The target was the methylated-DNA-[protein]-cysteine S-methyltransferase DNA binding domain-containing protein from Corynebacterium.

Target sequence: MSESPLVKRVLAVVAVIPPGNVTSYGEVAKVAGCGARNVGTVLKRHGAGTAWWRVVRADGTSHDPVRAADYWDREAIAHAGGRVKMHEHGIDTRELQELME

Starting nanobody, numbered sequentially along the chain: DVQLVESGGGLVQPGGSLRLSCAASGFTISTVYVGWFRQAPGKEREFIGGIVGDNDKTYYAVSVKGRFTISRDNSKNTLYLQMNSLRPEDTAVYYCAAELYGFEEGEEPVLYWGQGTLVTVSS

Backbone model:
Amino acid sequence: MSESPLVKRVLAVVAVIPPGNVTSYGEVAKVAGCGARNVGTVLKRHGAGTAWWRVVRADGTSHDPVRAADYWDREAIAHAGGRVKMHEHGIDTRELQELME
Amino acid sequence: DVQLVESGGGLVQPGGSLRLSCAASGFTISTVYVGWFRQAPGKEREFIGGIVGDNDKTYYAVSVKGRFTISRDNSKNTLYLQMNSLRPEDTAVYYCAAELYGFEEGEEPVLYWGQGTLVTVSS
């Protein structure tokens, strides 16, 4: 069985997030045509081997902040107290859609 | 061995232009994400822009949009940054970076950096 269309859409959106940038589960969801909870489930189950650390909660926090902080540091993504500085690194649905086109 | 080597930095007057190059070896530049970052004295490294995948789609940070243009020459395995309308605040060390994915399932991508080239914008 191939991966579901939903999984493929979500992972395709994650793949276009440029290094050094982040977005939220909700922004990915809008582009992928699903709910933010669906994005979270997809990344939990299928996120290995992807840039999962570039997808954060709207407040900039990660589900795995210890691991995410290492990746954020490698990509010069500014963060403090387990929270990405979203005003500096956040990209929105419109920007994601443009990268997908 | 993956290697990125920037060149083309130097001293330029405000309002001037400069073109940076990033020669890549050990991988094919057209099959990966490649982009530019910079680090001004006393500041954190910041994203400038990049080319996503093999479709020549570009993305730019707001601070440089309209003034900087990213391109690549696949025959030379080289990424370029054309900088126009330069300002003193563009003074920084400029780095190119490439995101490579592992060949095995489940391997996260790794971002590789060049050593940087200095751009100074001053009268």

All structures and binding effects were computed rather than measured.

The first mutant carried E99T. In the nanobody's CDR3, Glu99 lay against target Pro19 and formed a salt bridge with Arg54, close to the like-charged Glu75. The predicted effect was strongly negative. No reliable complex emerged, probably because the short, neutral threonine could not replace the salt bridge.

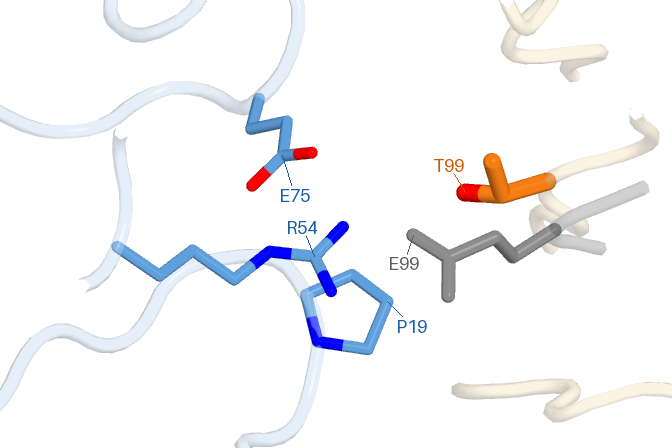
E99T overlaid on the parent's pose, with the old side chain gray, the new one orange, and target Pro19, Arg54 and Glu75 blue. The close-ups each come from a single predicted structure, whose polar contacts are dashed; the text goes by what most predictions agree on, which may be fewer bonds.

Y59N/G106F altered CDR2 Tyr59, which contacted target Pro18 and Ile91 and hydrogen-bonded to Glu95, and CDR3 Gly106, which shared a backbone hydrogen bond with target Gly49. The pair had a negative predicted effect. The binding mode was uncertain, and although asparagine offers less nonpolar surface than tyrosine, either edit could have been responsible.

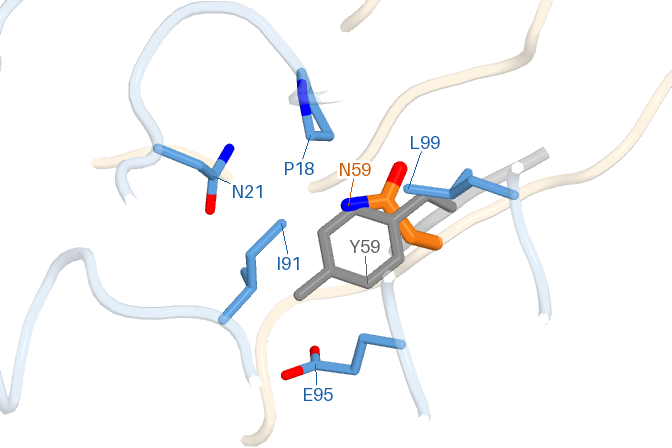
Y59N with target Pro18, Asn21, Ile91, Glu95 and Leu99.

Y59V/P109M replaced the same tyrosine along with CDR3 Pro109, which rested on target Thr50, Ala51 and Trp53. Here the predicted effect was large and negative, and the nanobody could not be placed reliably. Valine may have been too short, or the loop may have needed proline's rigid ring.

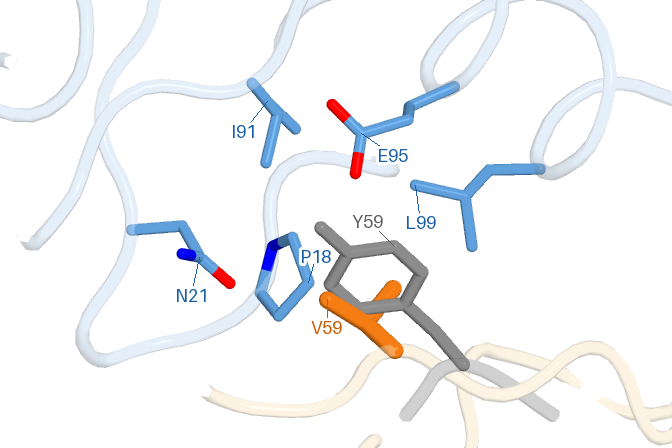
Y59V with target Pro18, Asn21, Ile91, Glu95 and Leu99.

In Y59D/E107T, Tyr59 changed together with CDR3 Glu107, which only grazed target Gly49. The prediction was strongly negative, with no dependable structure. Aspartate was the likelier cause, since it would put a negative charge beside target Glu95.

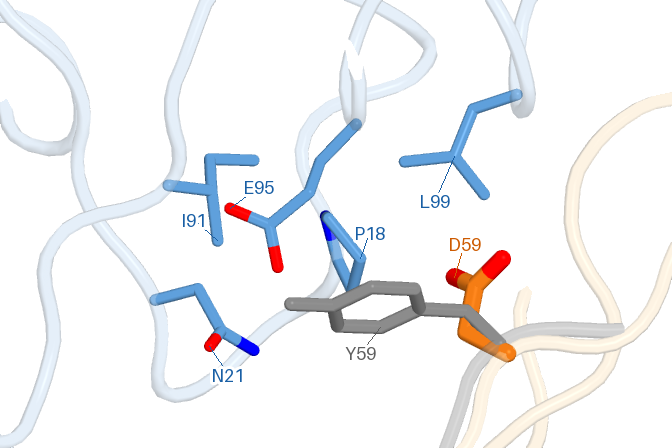
Y59D overlaid on the parent's pose, with target Pro18, Asn21, Ile91, Glu95 and Leu99.

The single edit Y33W changed the CDR1 tyrosine lying on target Pro18 and Pro19. Its predicted effect was strongly positive, and this mutant became the parent. Trp33 met the same prolines, while nanobody Lys57 gained contact with target Leu99, and framework Trp113 with target Glu75. Aromatic faces stack well on proline, and a ring without tyrosine's hydroxyl may have suited this nonpolar spot better.

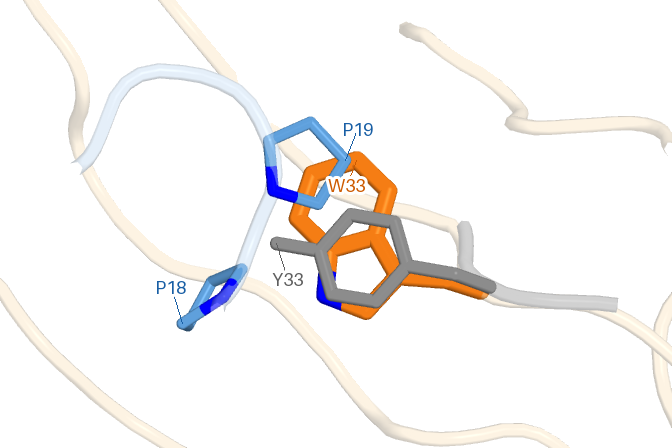
Y33W with target Pro18 and Pro19.

Y59R/G106P replaced Tyr59, which now also touched target Leu99, and Gly106, still bonded to target Gly49. A large negative effect was predicted. Arg59 touched target Ile91, hydrogen-bonded to Asn21 and formed a salt bridge with Glu95, but left Pro18 and Leu99. Pro106 met target Ala48 and Gly49 without the backbone bond, and nanobody Glu108 lost its bond to target Trp52 and its packing against Trp53. The new polar contacts may not have repaid the lost packing, or proline may have distorted CDR3.

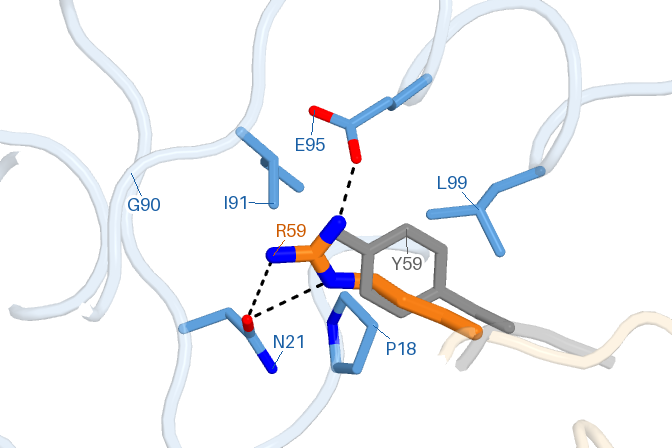
Y59R with target Pro18, Asn21, Gly90, Ile91, Glu95 and Leu99.

D56G/F103L changed Asp56 in CDR2 and Phe103 in CDR3, neither of which touched the target consistently. The predicted effect was positive, and both edits were carried forward. The new residues made no lasting contact either, but nanobody Asn55 gained a hydrogen bond to the backbone of target Leu99, while framework Trp113 lost contact with target Arg74 and Glu75. Glycine may have let CDR2 settle differently, although neither edit was tested alone.

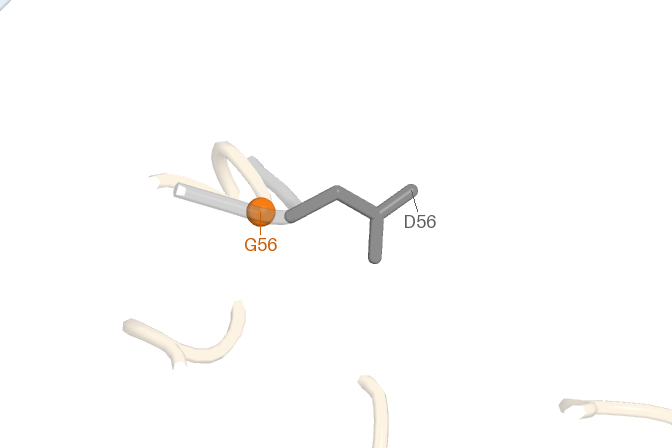
D56G, with no target residue close enough to be drawn.

W33F/G106A exchanged the tryptophan on target Pro18 and Pro19 and the glycine bonded to target Gly49. Predicted binding was essentially unchanged, so the parent was retained. Both new residues preserved those contacts, while nanobody Val52 gained target Val16 and nanobody Pro109 lost target Ala51. A smaller ring apparently sufficed at position 33, consistent with the hydroxyl having been tyrosine's drawback.

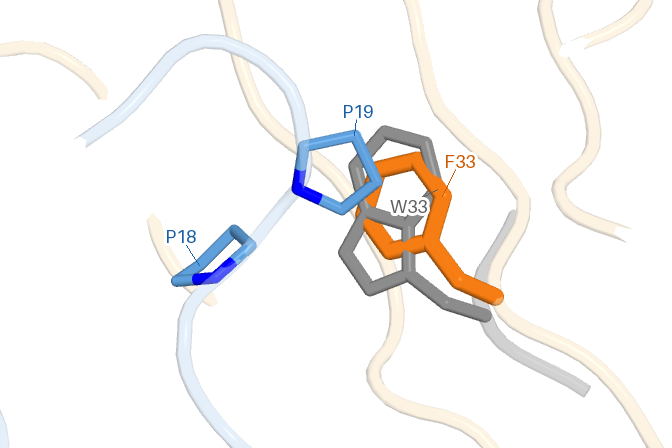
W33F with target Pro18 and Pro19.

Y59W/G106R enlarged Tyr59, which lay on target Pro18, Ile91 and Glu95, and Gly106, beside target Gly49. The predicted effect was neutral, and neither edit was kept. Trp59 traded target Ile91 for Leu99 and a hydrogen bond to Glu98, while Arg106 retained the backbone bond and reached target Ala48. Gains seemed to balance losses, which included the bond from nanobody Asn55.

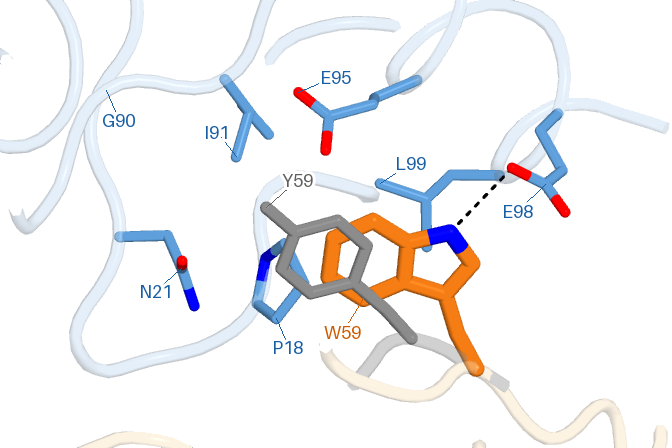
Y59W with target Pro18, Asn21, Gly90, Ile91, Glu95, Glu98 and Leu99.

The same two residues were replaced in Y59F/G106E. This made little predicted difference, and the parent stood. Phe59 kept tyrosine's packing and added target Leu99 but lacked the hydrogen bond to Glu95, suggesting that this bond was dispensable. Glu106 held the link to target Gly49, which involved only backbone atoms.

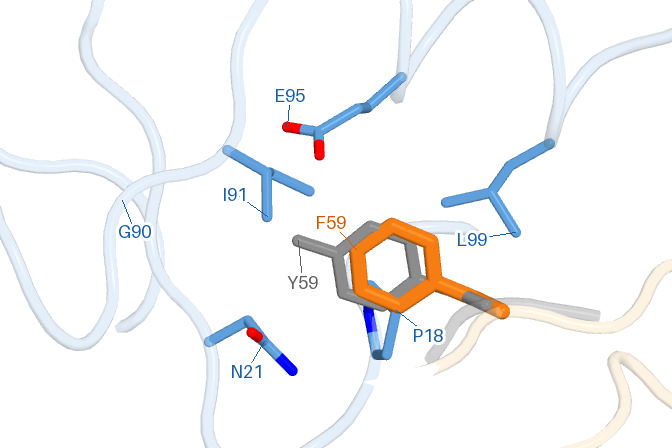
Y59F with target Pro18, Asn21, Gly90, Ile91, Glu95 and Leu99.

Y101I/E107L altered two CDR3 residues: Tyr101, which brushed target Ala15 and Gly49, and Glu107, which brushed Gly49. The predicted effect was neutral, leaving the parent in place. Ile101 made no persistent contact and Leu107 remained marginal. Nanobody Gly106 lost its backbone bond and Pro109 its contact with target Trp53, so neither interaction appeared essential.

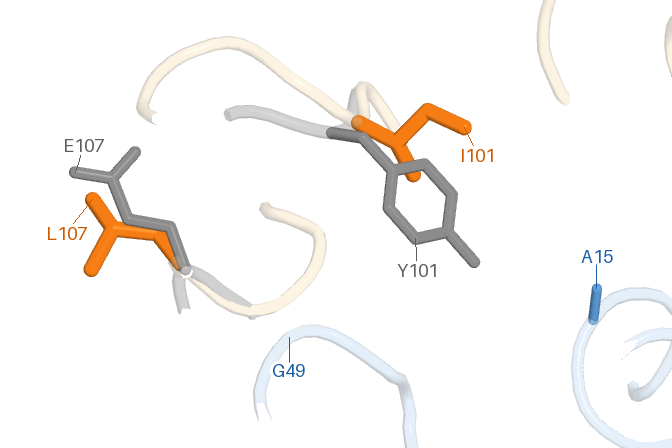
Y101I and E107L with target Ala15 and Gly49.

K57M/Y101S changed Tyr101 together with CDR2 Lys57, which lay on target Leu99 and formed a salt bridge with Glu101. The predicted effect proved strongly negative. Met57 touched target Glu98 and Leu99, Ser101 made no stable contact, and nanobody Tyr59 and Pro109 lost target Ile91 and Ala51, respectively. Removing a positive charge beside the target's acidic C-terminal stretch was a plausible cause, though serine may have contributed.

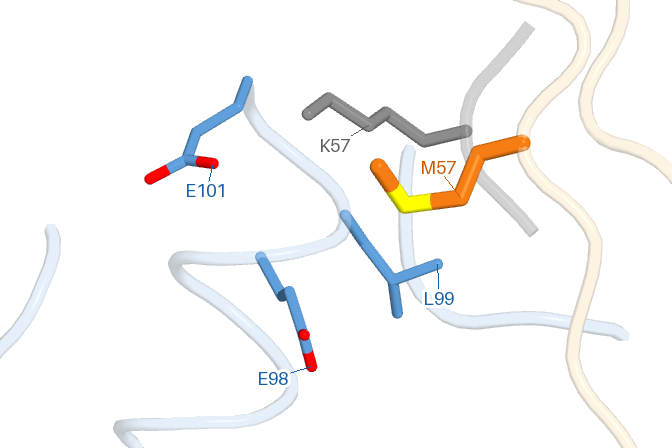
K57M with target Glu98, Leu99 and Glu101.

G106S/L111D replaced the glycine bonded to target Gly49 and CDR3 Leu111, which sat against target Pro19 and Glu75. Together they had a large negative predicted effect, and no convincing complex resulted. Because position 106 had accepted varied side chains, the likelier cause was aspartate, which would replace hydrophobic packing with repulsion from Glu75.

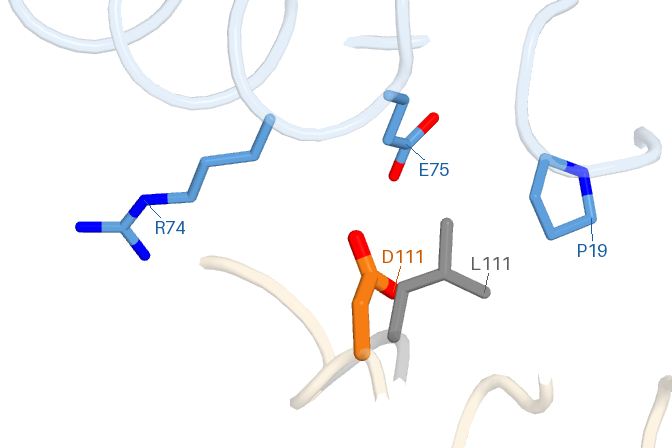
L111D overlaid on the parent's pose, with target Pro19, Arg74 and Glu75.

W33Y/N55Y put tyrosines in place of Trp33, on the target's proline pair, and Asn55, bonded to the backbone of target Leu99. The effect on predicted binding was strongly negative. Tyr33 still met both prolines, but Tyr55 found no regular partner and nanobody Lys57 lost its packing against target Glu101. This agreed with the earlier preference for tryptophan, although the lost hydrogen bond may also have mattered.

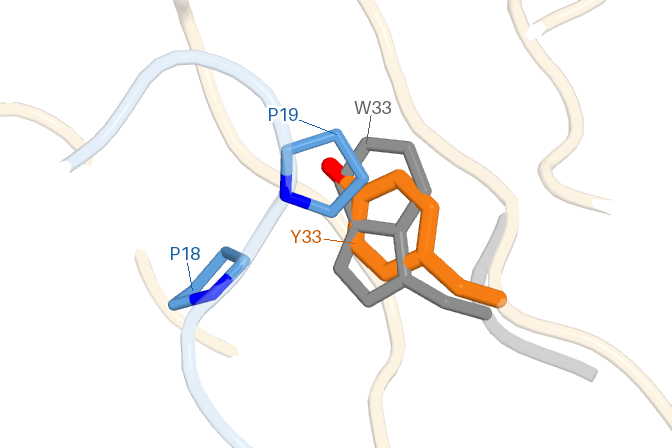
W33Y with target Pro18 and Pro19.

Y59F/P109N changed Tyr59, on target Pro18, Ile91 and Glu95, and Pro109, on target Thr50, Ala51 and Trp53. A negative effect was predicted. Phe59 exchanged Ile91 for Leu99, Asn109 only skimmed Trp53, and nanobody Asn55 lost its bond, though polar contacts formed elsewhere. Since Y59F had been tolerated before, losing proline's packing was the more probable explanation.

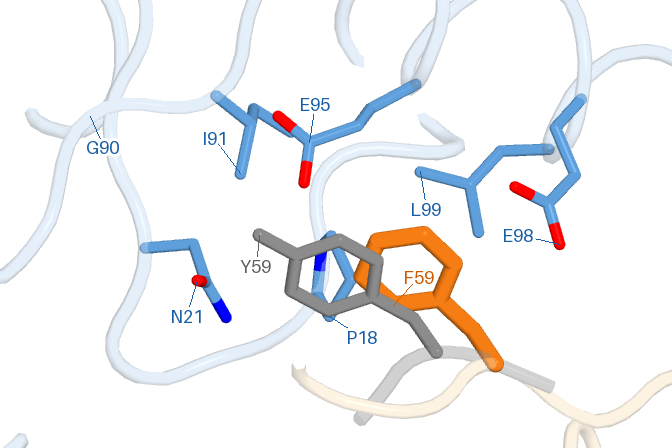
Y59F with target Pro18, Asn21, Gly90, Ile91, Glu95, Glu98 and Leu99.

Y59L/E108P replaced Tyr59 and CDR3 Glu108. The glutamate lay against target Trp53 and Tyr71, hydrogen-bonded to Trp52 and the Gly49 backbone, and formed a salt bridge with Arg67. The predicted effect was positive, and both edits were kept. Leu59 contacted target Pro18, Glu95 and Leu99, Pro108 retained only Trp53 and Tyr71, and framework Phe37 gained target Pro19. The contacts alone did not explain the gain. Proline may have stiffened CDR3 against the aromatic residues, or leucine may have fitted its patch better.

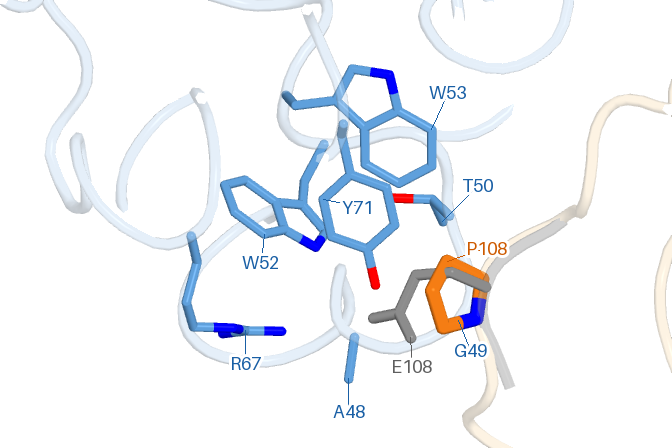
E108P with target Ala48, Gly49, Thr50, Trp52, Trp53, Arg67 and Tyr71.

The best design overall thus carried Y33W/D56G/Y59L/F103L/E108P, with a strongly positive predicted effect relative to the start.

Final sequence: DVQLVESGGGLVQPGGSLRLSCAASGFTISTVWVGWFRQAPGKEREFIGGIVGDNGKTLYAVSVKGRFTISRDNSKNTLYLQMNSLRPEDTAVYYCAAELYGLEEGEPPVLYWGQGTLVTVSS

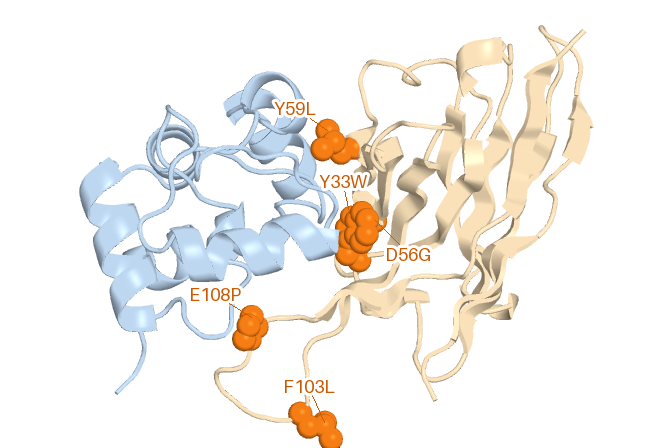
The final complex, with the target pale blue, the nanobody pale orange and side chains differing from the start as orange spheres.

Against this target, the predictions favored a hydrophobic cover over Pro18 and Pro19, supplied by nanobody Trp33, Phe37, Phe47, Leu59 and Leu111. Position 33 did best with tryptophan or phenylalanine, and position 59 with leucine or an aromatic ring. Around this core, they favored nanobody Glu99 opposite target Arg54, Lys57 near target Glu101, Asn55 at the backbone of target Leu99, and prolines at 108 and 109 on the surface around target Trp53. Position 106 tolerated alanine, arginine and glutamate.

The predictions disfavored tyrosine at nanobody position 33 and threonine at 99. On the weaker evidence of paired edits, they also argued against small or charged residues at 59, aspartate at 111, proline at 106, and replacing Asn55, Lys57 or Pro109.